Scientist: How does a nanobody grip a surface that mixes greasy side chains, charges of both signs and exposed loop backbone? That is the problem posed by holo-[acyl-carrier-protein] synthase from Tenericutes bacterium ADurb.BinA155.

The target sequence is: MAIGCDIVKMSRIKTDPDFVALILSEKEQAIYATRHNKIEFLAGHFAAKEAFLKALGTGLAGAPLKTIEILYQETGAPYIVYNKQQYAVSISHDGEYAMAVVTL

The starting nanobody, numbered sequentially along its chain, is: QVQLQESGGGLVQAGGSLRLSCAASGRTFRVKTIGWFRQAPGKEREFVAAINLLLDTTKYVDSVKGRFTISRDNSKNTVYLEMNSLKPEDTAVYYCGAETRFNYYGEDEGDYDYWGQGTQVTVSS

The two are predicted to dock like this:
Amino acid sequence: MAIGCDIVKMSRIKTDPDFVALILSEKEQAIYATRHNKIEFLAGHFAAKEAFLKALGTGLAGAPLKTIEILYQETGAPYIVYNKQQYAVSISHDGEYAMAVVTL
Amino acid sequence: QVQLQESGGGLVQAGGSLRLSCAASGRTFRVKTIGWFRQAPGKEREFVAAINLLLDTTKYVDSVKGRFTISRDNSKNTVYLEMNSLKPEDTAVYYCGAETRFNYYGEDEGDYDYWGQGTQVTVSS
Repeated sequence: MAIGCDIVKMSRIKTDPDFVALILSEKEQAIYATRHNKIEFLAGHFAAKEAFLKALGTGLAGAPLKTIEILYQETGAPYIVYNKQQYAVSISHDGEYAMAVVTL
Repeated sequence: QVQLQESGGGLVQAGGSLRLSCAASGRTFRVKTIGWFRQAPGKEREFVAAINLLLDTTKYVDSVKGRFTISRDNSKNTVYLEMNSLKPEDTAVYYCGAETRFNYYGEDEGDYDYWGQGTQVTVSS
């Protein structure tokens, strides 16, 4: 079992539409459009994707961020979809930071 | 700590081709962008090409578009610069740099945290 963790300072996050389209899949962009706090949403998704990549341990082989999807169950709980597999993720926010933990 | 090592430089006739390699080792999971820069005698180091590994995007300086291709080998922690239709003005020491902070496209050498030692490319007329 591999664990990845990442923390993101929200000031690193840009909301420029072209940038968002490079980070988020179309499904994630649809969710993003419904959220009030755009920066918090992006920071959480960015942290989750980076935590996932750390857990994979792929070095330069990584994956484009938009191919690592953070989606939500009806309950509001997040999960990761990558290469047709689902993975557990937990995302938290506090102040100027977002963090995520991923298990593979 | 990321270490970079360039290889593949050499002497080539105008119109020829070379493939440069930038091999990364150490904590390579930190690398967000790999960029190629070059420095000709008496000139400042200039941007050539970059690949953003998180966005899966590439960027090239105008003078090399259509002639140079940056790519990666996911299995070898290596980024390549394939240089075709080489011209004498491409003569320079080529450096690869690694950016470990997230930026869109690292065109500024100041954005790169780690550098290789460089490899000489000489294009004769």

Colleague: Every structure here is computed, and every gain, loss or tie is an estimate rather than a measurement. The starting nanobody has no reliably modelled binding position.

Scientist: What happens with L54E/D56E, in the binder's CDR2?

Colleague: Predicted affinity rises, and this becomes the current lead. A defined pose emerges, with binder E54 resting against target L53 and L65 and sharing a backbone hydrogen bond with L65, while binder E56 meets target P64. Glutamate's methylene groups may suit these nonpolar neighbours, although E54 also lies near the like charge of target E50. Neither replacement can take the credit alone.

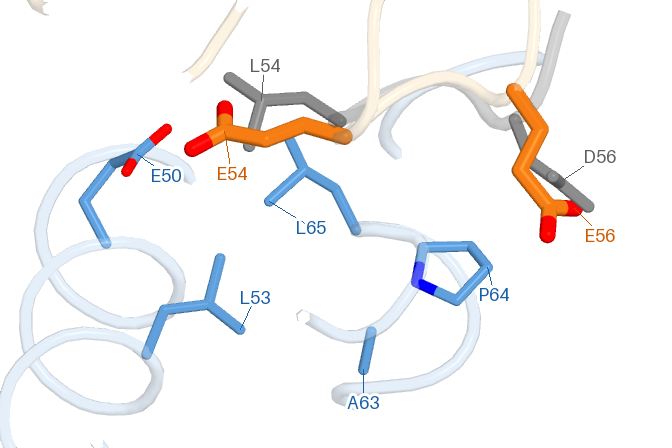
L54E/D56E near target E50, L53, P64 and L65, with old side chains gray, new ones orange and target residues blue. Dashes in these pictures mark polar contacts in a single prediction; some don't hold up in repeat predictions, and the text doesn't count them.

Scientist: And D108S, in CDR3?

Colleague: It is far inferior by the score. Binder D108 has no lasting contact with the target, yet with serine the pose becomes uncertain. The contacts don't explain this.

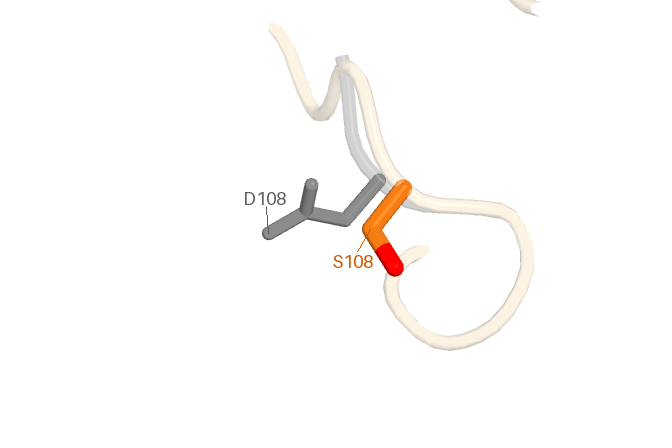
D108S laid onto the earlier pose, with no target residue close enough to draw.

Scientist: What about Y105W, in the same loop?

Colleague: Predicted affinity falls sharply. Binder Y105 only grazes target F19, and tryptophan leaves no dependable pose. The larger ring may be hard to accommodate there.

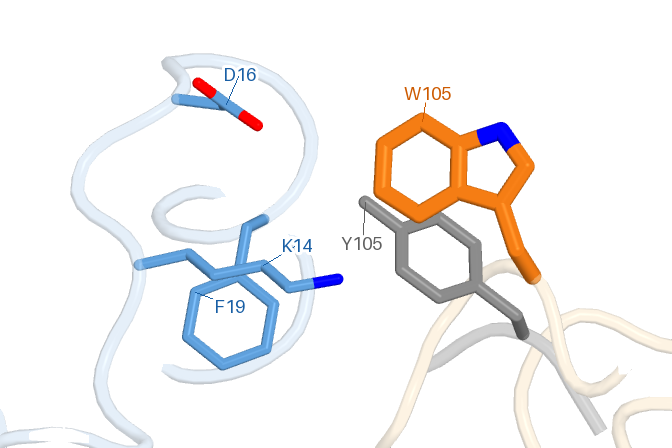
Y105W beside target K14, D16 and F19.

Scientist: How does T28E/E56S fare, spanning CDR1 and CDR2?

Colleague: By the score it is much inferior. In the current lead, binder T28 lies against target L60 and binder E56 against target P64, but this design finds no settled position. A charge beside leucine could be unwelcome, or serine too short for the proline; the effects can't be separated.

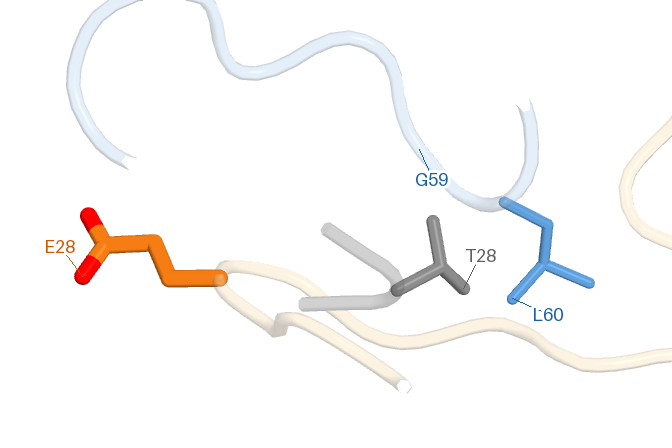
T28E laid onto the earlier pose, near target G59 and L60.

Scientist: What does F29Y/R101Q do, in CDR1 and CDR3?

Colleague: This design is superior by the score, so both replacements enter the current lead. Binder residue 29 covers target G57 with either ring. Binder R101 brushes target R12, whereas glutamine makes no persistent contact. Removing a positive charge near that arginine might help, though this pair alone can't establish it.

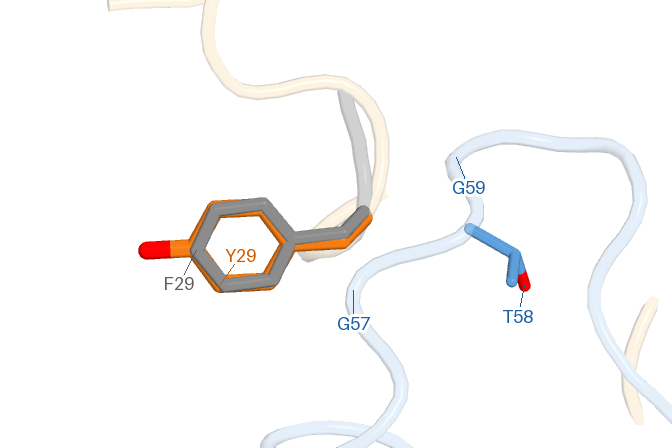
F29Y beside target G57, T58 and G59.

Scientist: Suppose the binder takes E56I/Y105H?

Colleague: Predicted affinity falls. Isoleucine keeps the contact with target P64, but where binder Y105 leans on target F19, histidine only skims target K14. Binder Y104 also loses target I23. Binder F102 gains target F19, and framework R72 hydrogen-bonds to the backbone of target A61, apparently without making up for the losses.

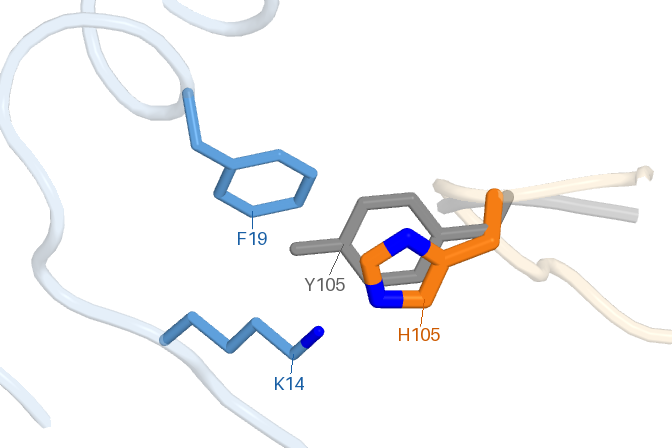
Y105H near target K14 and F19.

Scientist: What comes of F102Y, in CDR3?

Colleague: There is a steep fall in predicted affinity. Binder F102 sits against target F46 and hydrogen-bonds through its backbone to target R12. With tyrosine, no convincing pose remains. The only addition is a hydroxyl, which suggests that the ring's tip has little room or no suitable polar partner.

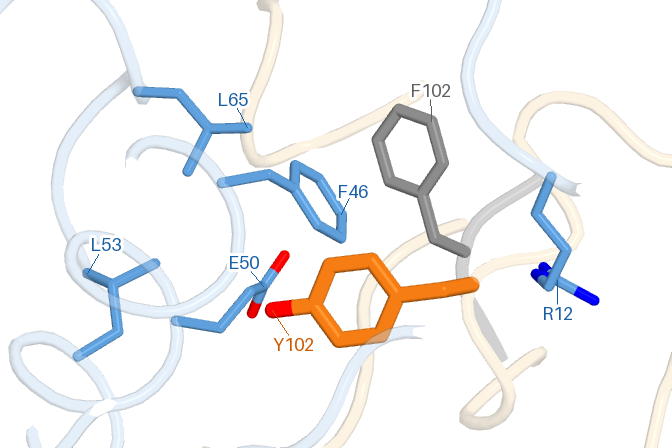
F102Y laid onto the earlier pose, among target R12, F46, E50, L53 and L65.

Scientist: And L53I/Y104I, in the binder's CDR2 and CDR3?

Colleague: That design is markedly inferior by the score. Binder residue 53 still meets target L60. Binder Y104, however, spans target K14, F19 and I23, while isoleucine reaches only F19. Binder F102 loses its hydrogen bond to target R12, and binder Y105 leaves target F19. New contacts form, binder Y29 with target K54 and binder F102 with target F19, but a branched side chain seems a poor substitute for the broad ring at 104. L53I may contribute too.

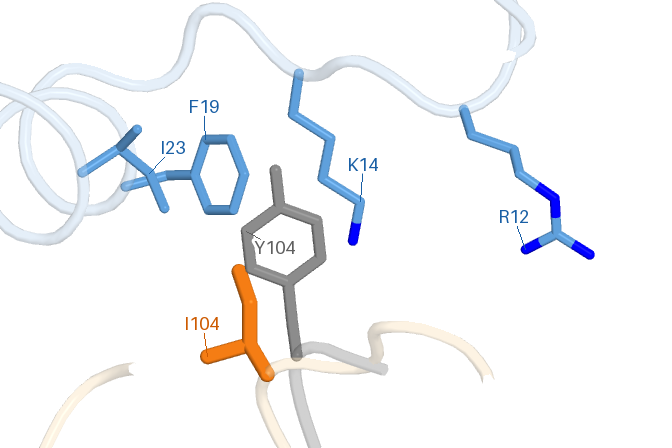
Y104I among target R12, K14, F19 and I23.

Scientist: What about Y29F, restoring the original CDR1 residue?

Colleague: Predicted affinity rises, and the current lead now carries F29. Both rings lie over target G57, so the contacts don't show why the hydroxyl is better absent. This design differs from the L54E/D56E design only by R101Q, which points to that replacement as the source of the earlier paired gain.

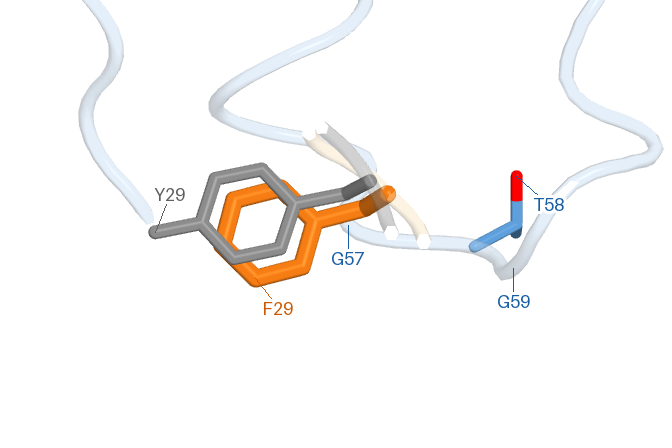
Y29F beside target G57, T58 and G59.

Scientist: How does L55Y/E56G turn out, in CDR2?

Colleague: It proves far inferior by the score. Binder L55 normally touches target L22, and binder E56 target P64, but the new design can't be placed with confidence. Tyrosine may crowd a leucine-to-leucine contact, while glycine removes a side chain and could loosen the loop. Either might be responsible.

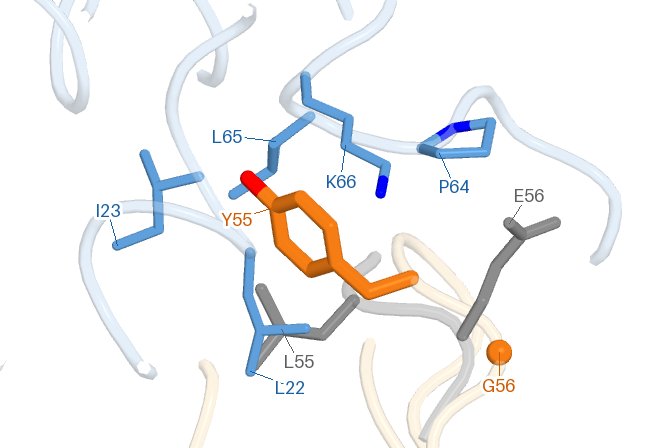
L55Y/E56G laid onto the earlier pose, near target L22, I23, P64, L65 and K66.

Scientist: What if two charges change, with E54K/Y105E?

Colleague: Predicted affinity falls a long way. Lysine looks like a natural partner for target E50, yet the pose becomes unreliable. That puts in doubt binder E54's contacts with target L53 and L65, along with the area binder Y105 covers on target K14 and F19. Relieving an apparent repulsion is no guarantee of improvement, although this pair doesn't reveal which replacement costs more.

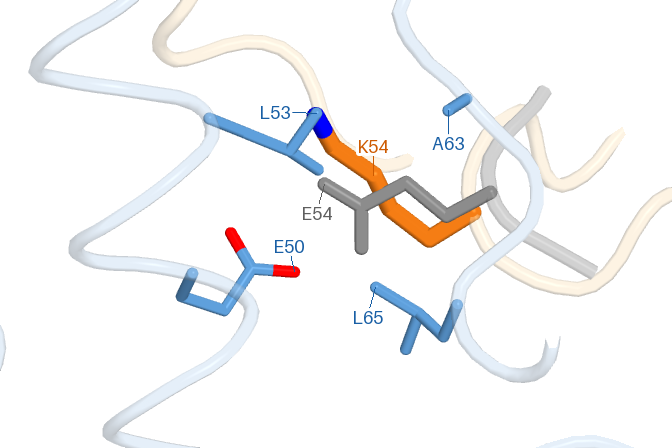
E54K near target E50, L53, A63 and L65.

Scientist: And V31W/Y104R, in CDR1 and CDR3?

Colleague: The score marks it as greatly inferior. Binder V31 nestles against target L60, and binder Y104 against target K14, F19 and I23; afterwards no clear pose is found. Tryptophan may be too bulky for valine's place, and arginine would bring positive charge toward the target's lysine.

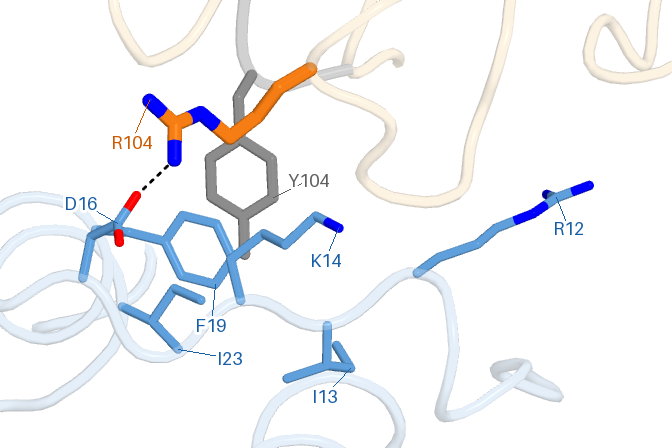
Y104R among target R12, K14, F19 and I23.

Scientist: What is the effect of L53H/Y104F on the binder?

Colleague: Predicted affinity falls heavily. Histidine still touches target L60, but binder A24 and T28 lose that leucine. Binder F104 keeps target K14 and F19 while giving up I23. Binder Y105 loses target K14, and binder F102 picks up target F19. A polar ring may unsettle the cluster around L60, or the hydroxyl at 104 may matter, so an aromatic ring alone can't be assumed sufficient.

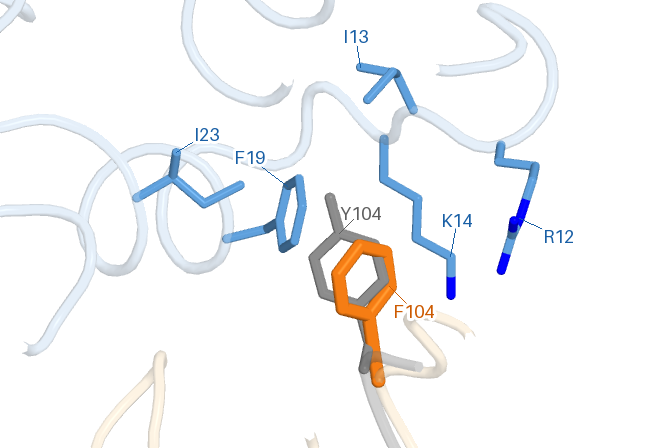
Y104F among target R12, K14, F19 and I23.

Scientist: How about E99R/Y105E, both in CDR3?

Colleague: It is superior by the score, and both replacements join the current lead. Binder residue 105 trades its ring contacts with target K14 and F19 for a salt bridge to K14, and binder Y104 gains a hydrogen bond to that lysine's backbone. Binder residue 99 has no stable target contact before or after, though an indirect effect is possible. The charge pairing is a plausible explanation. Since Y105E also appears in the unsuccessful E54K design, suspicion there shifts toward the lysine, without proof.

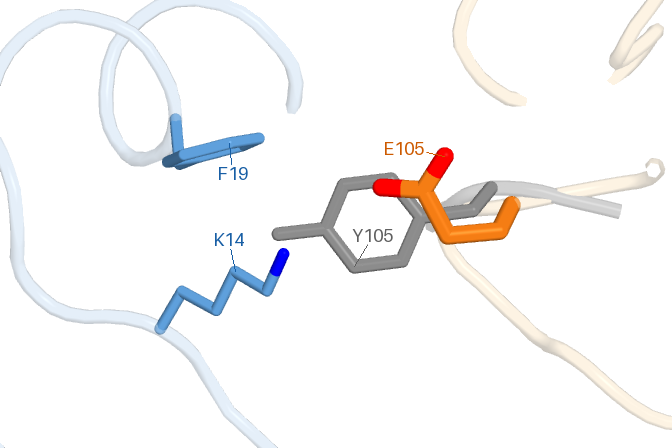
Y105E beside target K14 and F19.

Scientist: What does F102K bring to CDR3?

Colleague: A large fall in predicted affinity. Lysine keeps contact with target F46, touches V8, forms a salt bridge with D6 and hydrogen-bonds to the backbone of I7. Binder F29 also gains target K54, and binder N74 target A61. But the backbone bond from binder residue 102 to target R12 disappears, and binder Y104 loses both target I23 and its hydrogen bond to K14. The new polar contacts probably fail to repay burying a charge and disturbing the neighbouring tyrosine.

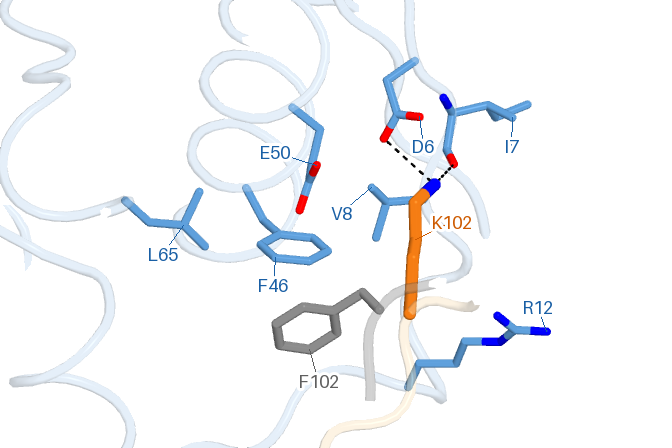
F102K among target D6, I7, V8, R12 and F46.

Scientist: And F102S/Y104L, in that same loop?

Colleague: This one is substantially inferior by the score. Binder S102 retains the backbone bond to target R12 and the contact with F46, adding a hydrogen bond to target E50. Binder L104 touches target R12, F19 and F46, but no longer K14 or I23, and binder E105 loses its salt bridge. Without the two rings, the loop seems to let go of target K14.

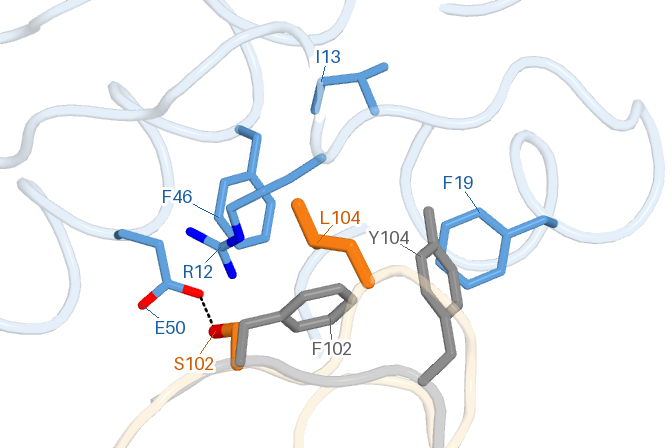
F102S/Y104L near target R12, F19, F46 and E50, with the old binder laid onto the new pose.

Scientist: Which design is best overall?

Colleague: The one carrying L54E/D56E/E99R/R101Q/Y105E. It is far superior to the start by the score, and its interface is modelled with confidence.

Its sequence is: QVQLQESGGGLVQAGGSLRLSCAASGRTFRVKTIGWFRQAPGKEREFVAAINLELETTKYVDSVKGRFTISRDNSKNTVYLEMNSLKPEDTAVYYCGARTQFNYEGEDEGDYDYWGQGTQVTVSS

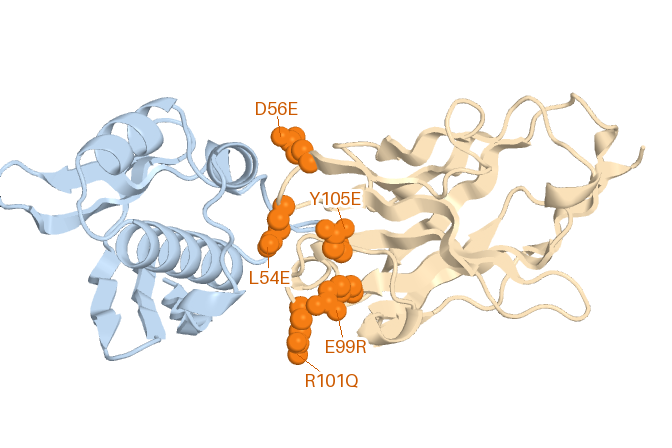
The final complex, with the target pale blue, the binder pale orange and side chains that differ from the start as orange spheres.

Scientist: So what does this target want from a binder?

Colleague: The predictions favor a snug, largely nonpolar cradle around target L60, made by binder T28, V31 and L53, with framework R72 and N77 hydrogen-bonding to that leucine's backbone. Binder F29 covers target G57, and binder F29 and V31 form backbone bonds with target G59 and A61.

In CDR2, they favor glutamate at 54 against target L53 and L65, leucine at 55 joining T57 on target L22, and glutamate at 56 by target P64. Binder K32 pairs with target E50, perhaps offsetting the nearby charge of binder E54.

In CDR3, they favor phenylalanine at 102 against target F46, tyrosine at 104 across target K14, F19 and I23, and glutamate at 105 paired with K14, alongside R99. Glutamine is preferred to arginine at 101, and D108 is worth keeping despite making no steady contact.

The predictions argue against a hydroxyl on the ring at 29 or 102, lysine at 102 and tryptophan at 105. With less certainty, because those replacements come in pairs, they also discourage lysine at 54, shortening 56, adding bulk or charge around target L60, and replacing binder Y104.